# Design review: a helical minibinder for a Brevundimonas MarR regulator

The starting design is a 63-residue minibinder with two helices, both facing its target, a MarR family transcriptional regulator from Brevundimonas. All structures and binding outcomes here come from computation, and none has been measured.

Target sequence: MVKLTDTPQNSRNADPNAAVLKSMRRIAQAIEVRSREIARTSGLTIPQLIVMQSIRTLGQVTTQAVSREASMSPATVVAVMDKLEAKGLIERYRSEVDRRVVHTRLTPSGQAALGQAPGLLSRGFEDAFAALPPDRRDVLLDAMADLAEMMTAHMATPRTD

Starting design: MSAEDELLEAFAAIFAELAERLRRRIRRSGGRRTREVDDEADYVLWYGDIAERLAERLRRRRR

Here is the predicted structure of the unmutated complex.
């Protein structure tokens, strides 16, 4: 069931920037609550899960490849990988093709831990999102992609002069 | 300042505030190395990356 009548349209129209920031603060708070549940059930942090998922998606990869896939700085990726390696969830090894190159992969324990970890989003969110009409889902996906691009992308500006 | 610039600045401030709140909690732990402190360090780095990326994009737009 969709709550179409509960939207605070009037406050959004009066100050749309304030409405966006209020929504972002509420999302950040929900992420903090979710992070505690993930830690409790899996012993992992959200950045750790993101890095592990990136390694699984890409296969046997370098730090630079993970940095791009996860949208994290190389320094952050290295710090997170150090913790994952200490937990025995990833391992580093030298490429057989070019031994100057260090690759990273999930260990069998890492594969198991990622497969058993709760999702980054709660079951309740996933169910509510799946219940939306497809048109409404597409609007939300487009809006979130636009906001994420505004917030996270290293966009080269076309103006260099 | 454009509306996009104002939004970028406000988002950067939100993530910078989140990171600073966690840094204060870590400092208040007095150097104790608990799992909670180790976990919070991941989020300090992650939120800091987001804040710096937004600030750099704003600096590029101002040039």
């Amino acid at each position: 069931m969709v709550k179409l009548t509960d939207t605070p349209q009037n406050s959004r129209n009066a100050d749309p920037n304030a409405a966006v920031l209020k929504s972002m603060r509420r999302i950040a708070q929900a992420i903090e609550v979710r992070s505690r549940e993930i830690a409790r059930t899996s012993g992992l942090t959200i950045p750790q899960l993101i890095v592990m998922q990136s390694i699984r998606t890409l296969g046997q990869v370098t730090t630079q490849a993970v940095s791009r896939e996860a949208s994290m700085s190389p320094a952050t990726v290295v710090a997170v990988m150090d913790k994952l390696e200490a937990k025995g969830l990833i391992e580093r090894y030298r490429s057989e093709v070019d031994r100057r190159v260090v690759h990273t992969r999930l260990t069998p324990s890492g594969q198991a831990a990622l497969g058993q970890a709760p999702g980054l989003l709660s079951r309740g969110f996933e169910d509510a999102f799946a219940a939306l009409p497809p048109d409404r889902r597409d609007v939300l996906l487009d809006a979130m992609a636009d906001l994420a691009e505004m917030m996270t992308a290293h966009m080269a500006t076309p103006r260099t002069d | 300042m454009s509306a996009e610039d104002e939004l970028l600045e406000a988002f950067a401030a939100i993530f910078a505030e989140l990171a600073e709140r966690l840094r204060r909690r870590i400092r208040r732990s007095g150097g104790r190395r608990t799992r909670e402190v180790d976990d919070e360090a991941d989020y300090v780095l992650w939120y800091g990356d987001i804040a710096e990326r937004l600030a750099e994009r704003l600096r590029r737009r101002r040039r």

On the binder's first helix, Leu7, Ala10 and Phe11 cover a hydrophobic patch formed by target Val20, Leu21, Met24 and Met151. Binder Glu6 hydrogen-bonds to target Asn17, and binder Arg21 pairs with target Glu32.

On the second helix, binder Asp42 sits between target Thr45, Gln48 and Lys83, while binder Tyr43 and Trp46 lie against target Ile46 and Pro47. Further along, binder Asp49 and Arg53 meet the target loop from Ser71 to Ser73, and binder Arg57 reaches target Met155.

Each candidate is made from the template, meaning the best design so far, and compared with it.

## 1. D42G/Y43I

Judged against the template, D42G/Y43I confers greatly diminished predicted binding. In the template, binder Asp42 hydrogen-bonds to target Thr45 and Gln48 and forms a salt bridge with Lys83. Binder Tyr43 rests against target Ser35, Thr45, Ile46 and Pro47 and hydrogen-bonds to the Ile46 backbone. Neither glycine nor isoleucine offers a polar side chain, and the candidate has no reliable placement on the target. This pair cannot show which loss matters more.

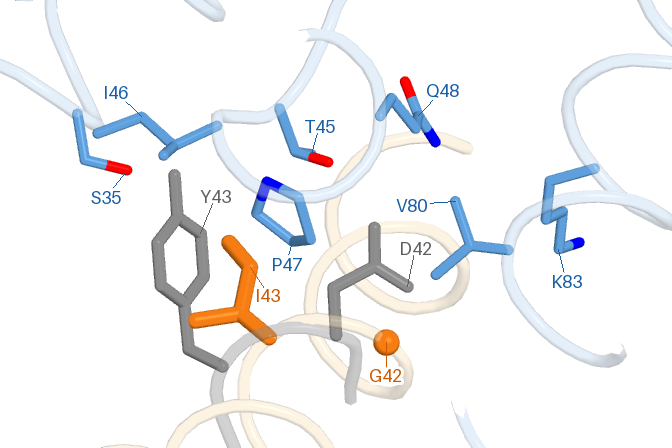
D42G/Y43I near target Thr45, Ile46, Pro47, Gln48 and Lys83, with old side chains in gray, new ones in orange and target residues in blue. The close-ups each come from a single predicted structure, whose polar contacts are dashed; a bond that most other predictions lack is treated as absent in the text.

## 2. F11Y/R53E

Predicted affinity following F11Y/R53E decreases relative to the template. Binder Tyr11 keeps the phenylalanine's contacts with target Leu21, Met24 and Met151 and adds Val20, but brings a hydroxyl into a nonpolar patch. Binder Glu53 cannot donate the hydrogen bond that arginine makes to the target Ser71 backbone, and finds no lasting partner. Either change could be costly, despite new contacts between binder Arg61 and target His154.

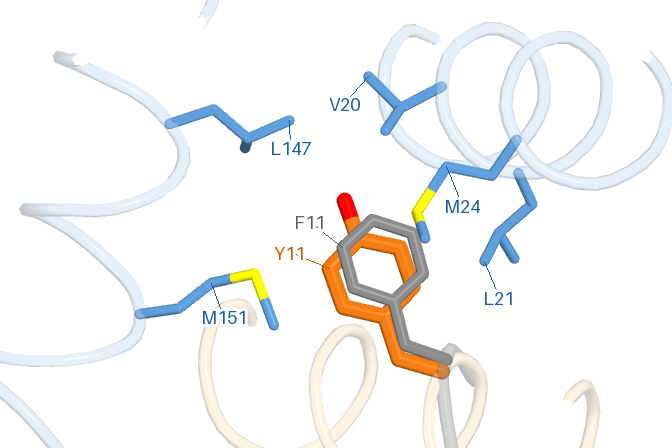
F11Y beside target Val20, Leu21, Met24 and Met151.

## 3. L18I/L45M/R57K

Modelled binding after L18I/L45M/R57K is on par with the template's. Binder Ile18, like the leucine, only grazes target Ala28 and Glu32. The longer binder Met45 extends from target Thr76 to Ala75 and Ala79, and binder Lys57 trades contact with target Met155 for a hydrogen bond to the Met150 backbone. These conservative swaps rearrange contacts without a net benefit, and the template stands.

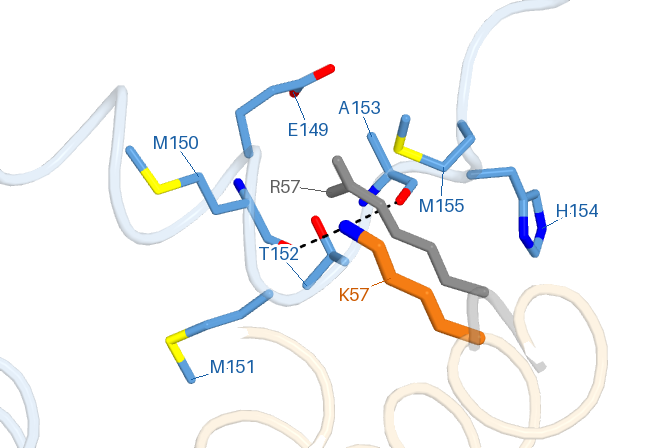
R57K alongside the target stretch from Glu149 to Met155.

## 4. D42G

D42G on the target: a probable severe impairment of predicted binding. With this change alone, the binder no longer settles into a credible position, so the loss of Asp42 is enough to account for candidate 1. Its carboxylate ties together target Thr45, Gln48 and Lys83, which suggests an anchoring role. Glycine removes that network and may also loosen the helix. The effect of Y43I remains unknown.

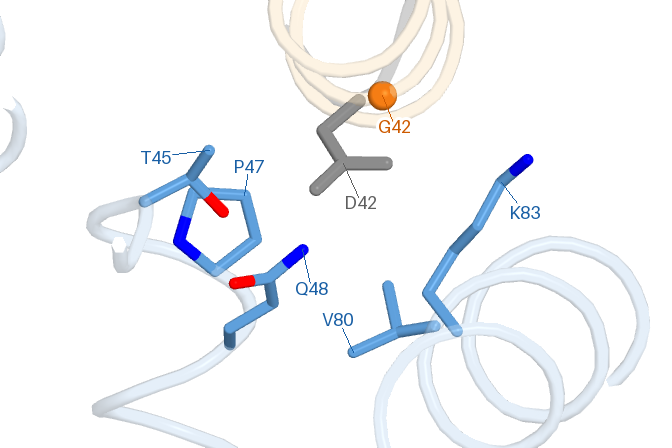
D42G among target Thr45, Pro47, Gln48, Val80 and Lys83.

## 5. R57E/R60Y

The prediction for R57E/R60Y flags affinity as up. Binder Arg57 previously leaned on target Met155, whereas Glu57 hydrogen-bonds to both the side chain and backbone of target His154. Binder Arg60 had no consistent partner, but Tyr60 lies against the same histidine. Binder Leu8 and Arg53 also gain contact with target Met151 and Met155, respectively.

Histidine offers both hydrogen-bonding groups and a flat ring, so an acid and an aromatic plausibly suit it, though their contributions cannot be separated. This candidate becomes the template.

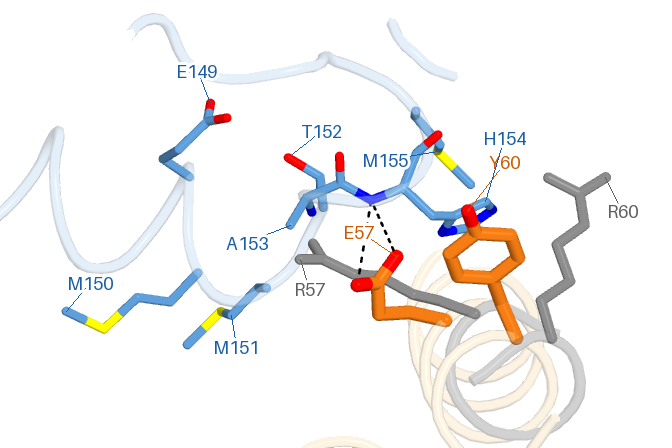
R57E/R60Y beside target His154 and its neighbours from Glu149 to Met155.

## 6. R21K/D49V

Against the new template, R21K/D49V confers much weaker predicted binding. Binder Lys21 preserves the salt bridge to target Glu32. Binder Asp49, however, hydrogen-bonds to the backbone and side chain of target Ser73 and to Thr76, and valine merely brushes those residues. Placing a nonpolar group where the target offers hydrogen-bond donors is the likelier cause, although D49V is not tested alone.

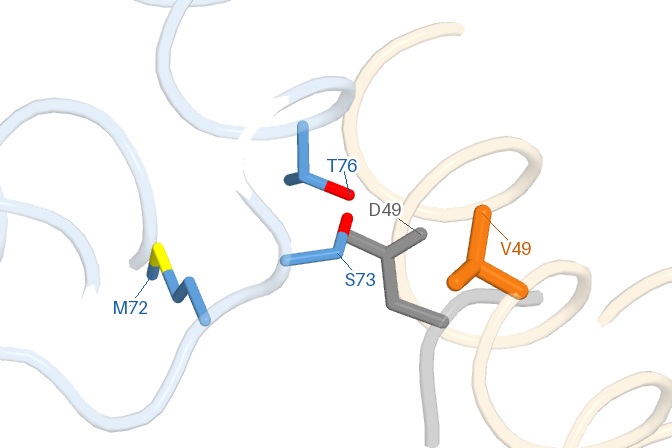
D49V facing target Met72, Ser73 and Thr76.

## 7. F11I/Y47A

Following F11I/Y47A, computed affinity falls sharply from the template's, and no dependable complex emerges. Binder Phe11 spans target Val20, Leu21, Met24 and Met151, a surface that the smaller, branched isoleucine may be unable to cover. Binder Tyr47 only skims target Ile31 and Glu32, but cutting it to alanine removes considerable bulk and could also disturb the binder's own fold.

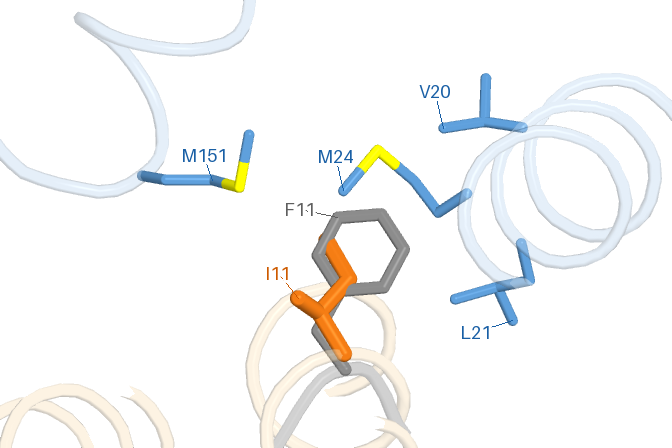
F11I at target Val20, Leu21, Met24 and Met151.

## 8. F11E/R53F/E56K

Predicted binding after F11E/R53F/E56K is far worse than the template's, again without a trustworthy bound structure. Binder Glu11 would put a charge in the hydrophobic patch. Binder Phe53 cannot supply arginine's hydrogen bond to the target Ser71 backbone, and Lys56 reverses the charge of a binder residue touching target His154. Every replacement of Phe11 so far accompanies a loss, which points to that position without isolating it.

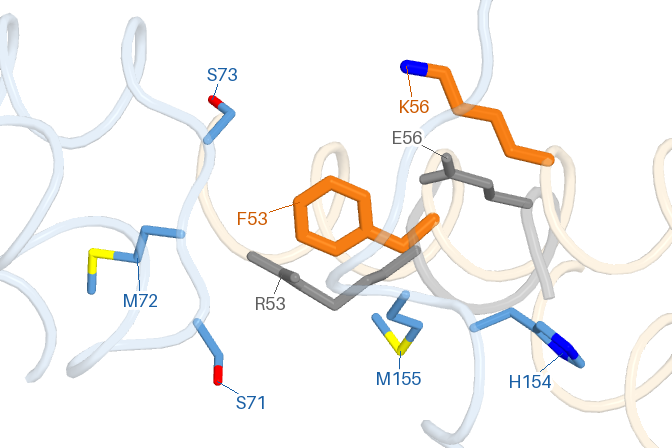
R53F/E56K near target Ser71, Met72, Ser73, His154 and Met155.

## 9. L22R

L22R on the target: a probable improvement in predicted binding. Binder Leu22 has no persistent target contact. Arginine forms a salt bridge with target Glu32 and a hydrogen bond to Ser35, while binder Tyr47 now touches and hydrogen-bonds to Glu32 as well. The gain belongs to this single change, most likely because a long, positive side chain reaches polar partners that leucine cannot use. L22R is carried into the template.

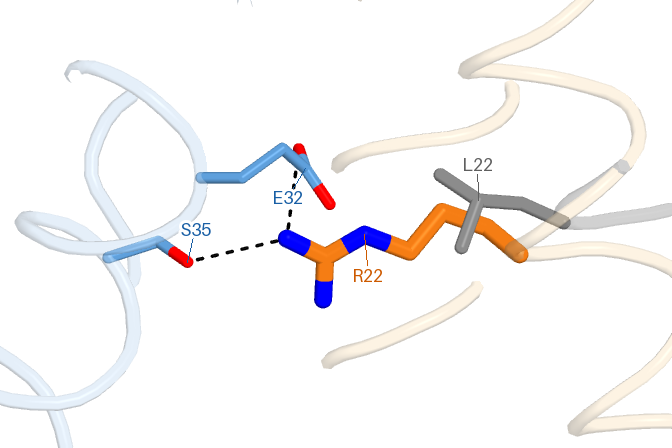
L22R with target Glu32 and Ser35.

## 10. A10N/D38S/E40H

For A10N/D38S/E40H, the affinity prediction points up. Binder Ser38 keeps the backbone hydrogen bond to target Lys83 and adds another through its side chain. Binder Asn10 meets target Leu21 as alanine did, and position 40 stays clear of the target with either residue. The serine bond is the visible gain, but the changes also remove two negative charges, and none can be credited individually. All three enter the template.

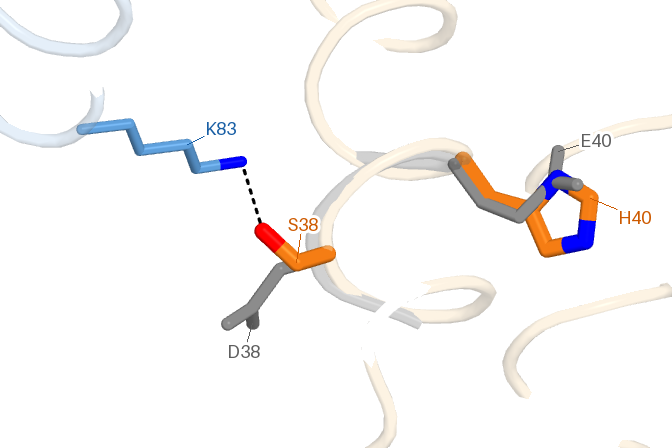
D38S/E40H with target Lys83.

## 11. E4I/N10F

Compared with the template, E4I/N10F confers diminished predicted binding. Binder Ile4 makes fuller contact with target Met150 than glutamate does, Phe10 stays on target Leu21, and binder Leu7 gains target Met24. However, binder Phe11 loses target Val20 and Leu21, and binder Phe15 loses target Met24. The added bulk may shift the first helix and spoil an existing fit, so more hydrophobic surface does not automatically help.

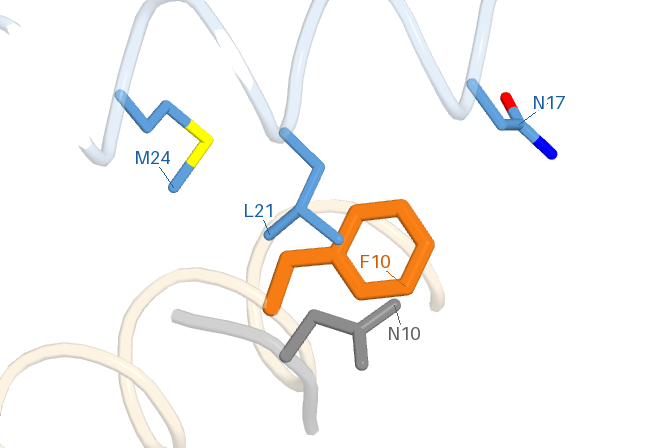
N10F near target Asn17, Leu21 and Met24.

## 12. D39N

Predicted affinity following D39N is maintained at the template's level. Binder Asn39 rests against target Thr45 just as aspartate does. The two side chains have nearly the same shape, so the negative charge appears dispensable here. The template keeps Asp39.

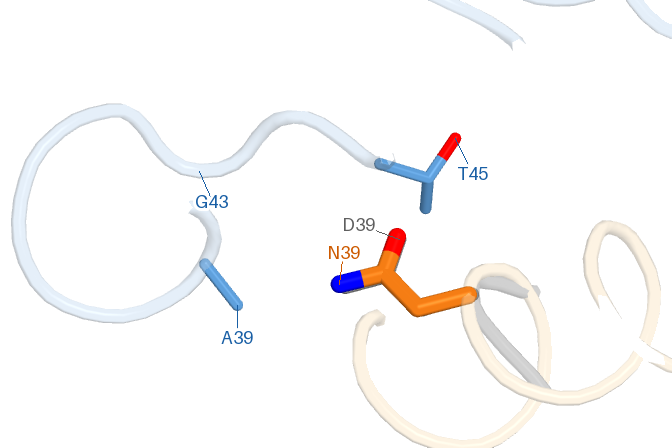
D39N beside target Ala39, Gly43 and Thr45.

## 13. R53Q/E56D

Computed binding after R53Q/E56D is about equal to the template's. Binder Gln53 retains contact with target Met155 but gives up Ser71, including the backbone hydrogen bond. Binder Asp56 sits more firmly against target His154 than glutamate does. Unless the changes offset each other, the Ser71 bond contributes little, so its loss is a weak explanation for candidates 2 and 8. Neither change is retained.

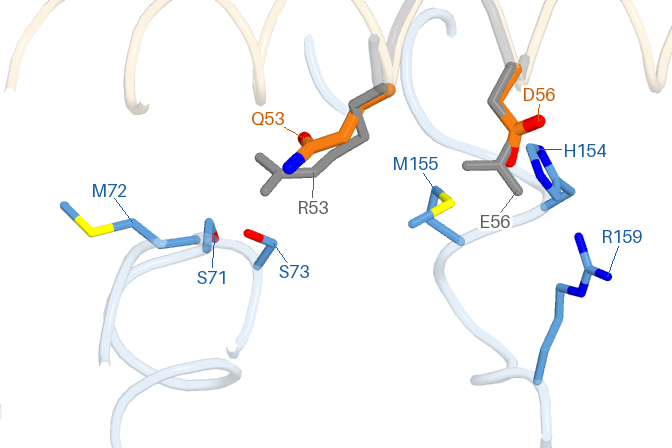
R53Q/E56D near target Ser71, Ser73, His154, Met155 and Arg159.

## 14. R33K/R53Q

R33K/R53Q on the target: a probable wash in predicted binding. Position 33 lies in the binder's loop, where neither residue engages the target consistently. Binder Gln53 this time keeps both the hydrogen bond to the target Ser71 backbone and the contact with Met155. A neutral amide seems an adequate substitute for arginine, though the template stays as it is.

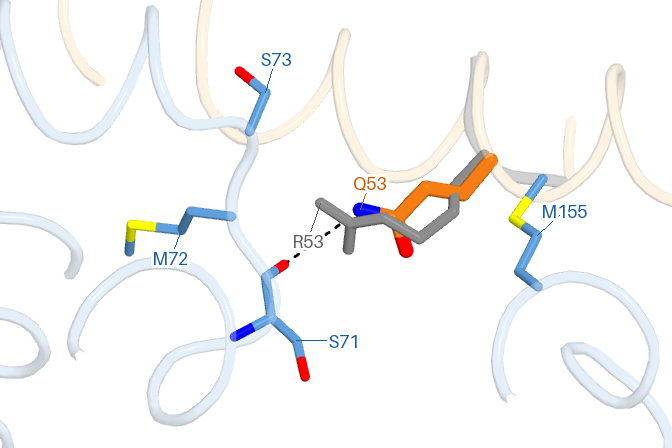
R53Q with target Ser71, Met72, Ser73 and Met155.

## 15. L45V/R61K

The prediction for L45V/R61K flags affinity as flat, leaving the template in place. Binder Val45 still touches target Thr76, although binder Asp49 loses its hydrogen bond to that threonine. Binder Lys61 also drops the bond that arginine makes to the target Met150 backbone. Neither bond appears essential, which suggests that Ser73 is the more important target partner for Asp49.

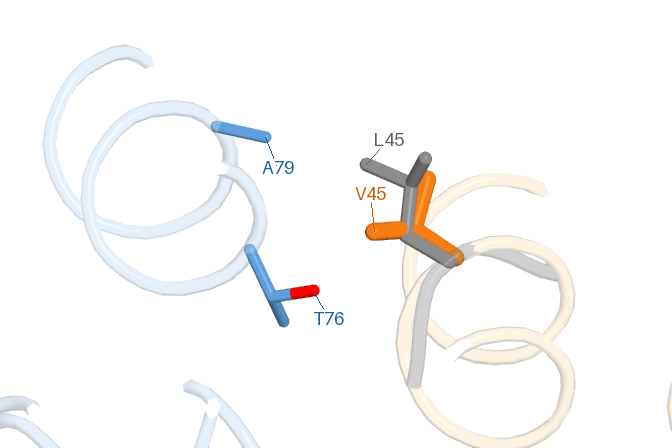
L45V beside target Thr76 and Ala79.

## 16. R25E/L45V

Judged against the template, R25E/L45V confers no clear change in predicted binding and is not kept. Binder position 25 has no regular target partner with either charge. Binder Val45 again meets target Thr76 while the Asp49 bond to it disappears. Binder Trp46 also loses target Ile31, and binder Tyr60 loses target Arg159, at no evident cost. Position 45 seems tolerant of leucine, methionine and valine alike.

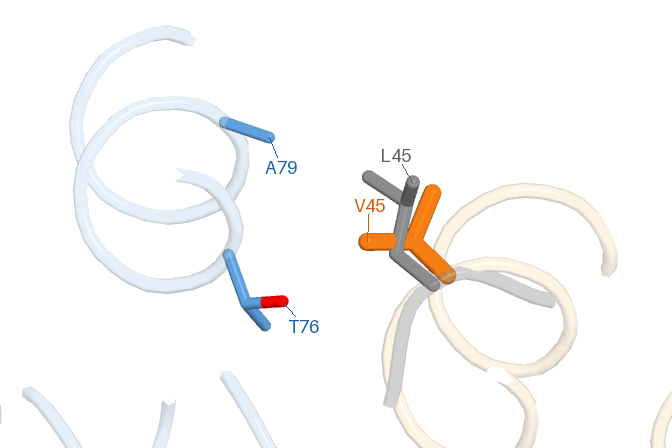
L45V next to target Thr76 and Ala79.

## 17. A3P/R35Q/R53Q

Modelled affinity following A3P/R35Q/R53Q stays level with the template's. Binder Pro3 makes a backbone hydrogen bond to target Asn17, which alanine only grazes. Binder position 35 shifts its faint contact from target Ala39 and Gly43 to Lys87. Binder Gln53 holds the target Ser71 backbone but leaves Met155, and binder Tyr60 loses target Arg159. These exchanges appear peripheral, and none is carried forward.

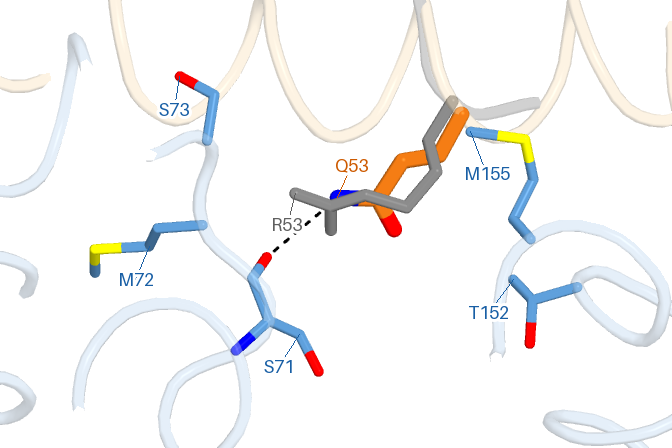
R53Q near target Ser71, Met72, Ser73, Thr152 and Met155.

## The final design

The best design overall is candidate 10, which carries A10N/L22R/D38S/E40H/R57E/R60Y. It is predicted to bind far better than the starting design, and its modelled interface is confident.

Final design: MSAEDELLENFAAIFAELAERRRRRIRRSGGRRTREVSDHADYVLWYGDIAERLAEELRYRRR

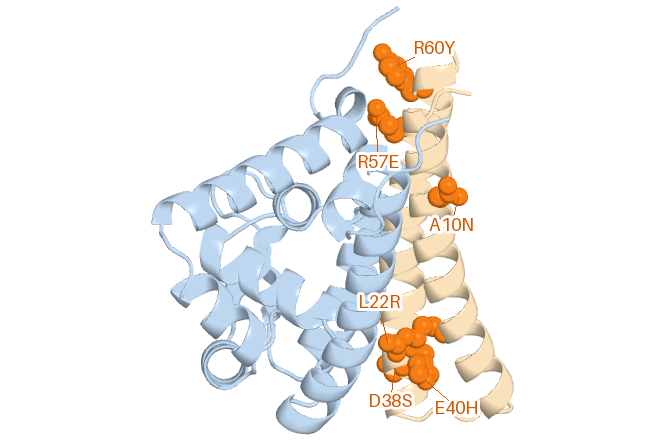
The final complex, with the target in pale blue, the binder in pale orange and side chains that differ from the start as orange spheres.

## What this target wants from a binder

The predictions favor aspartate at binder position 42, engaging target Thr45, Gln48 and Lys83, and probably another at position 49 facing target Ser73. They also favor phenylalanine at binder position 11, over target Val20, Leu21, Met24 and Met151, although that evidence comes from combined changes. Binder Tyr43 and Trp46 provide aromatic cover for target Ile46 and Pro47 in the model, but neither is tested alone.

Around this core, the clearest predicted gain comes from arginine at binder position 22, reaching target Glu32 and Ser35. Binder Glu57 and Tyr60 are favored as a pair at target His154, and binder Ser38, bonded to target Lys83, is favored together with Asn10 and His40. There is more freedom at binder positions 39 (aspartate or asparagine), 45 (leucine, methionine or valine) and 53 (arginine or glutamine).

The predictions argue against stripping the side chain from binder Asp42 and, less directly, against making position 49 nonpolar, replacing Phe11, or adding hydrophobic bulk at positions 4 and 10 together. They favor preserving the core and adding well-matched partners for the target's polar residues around it.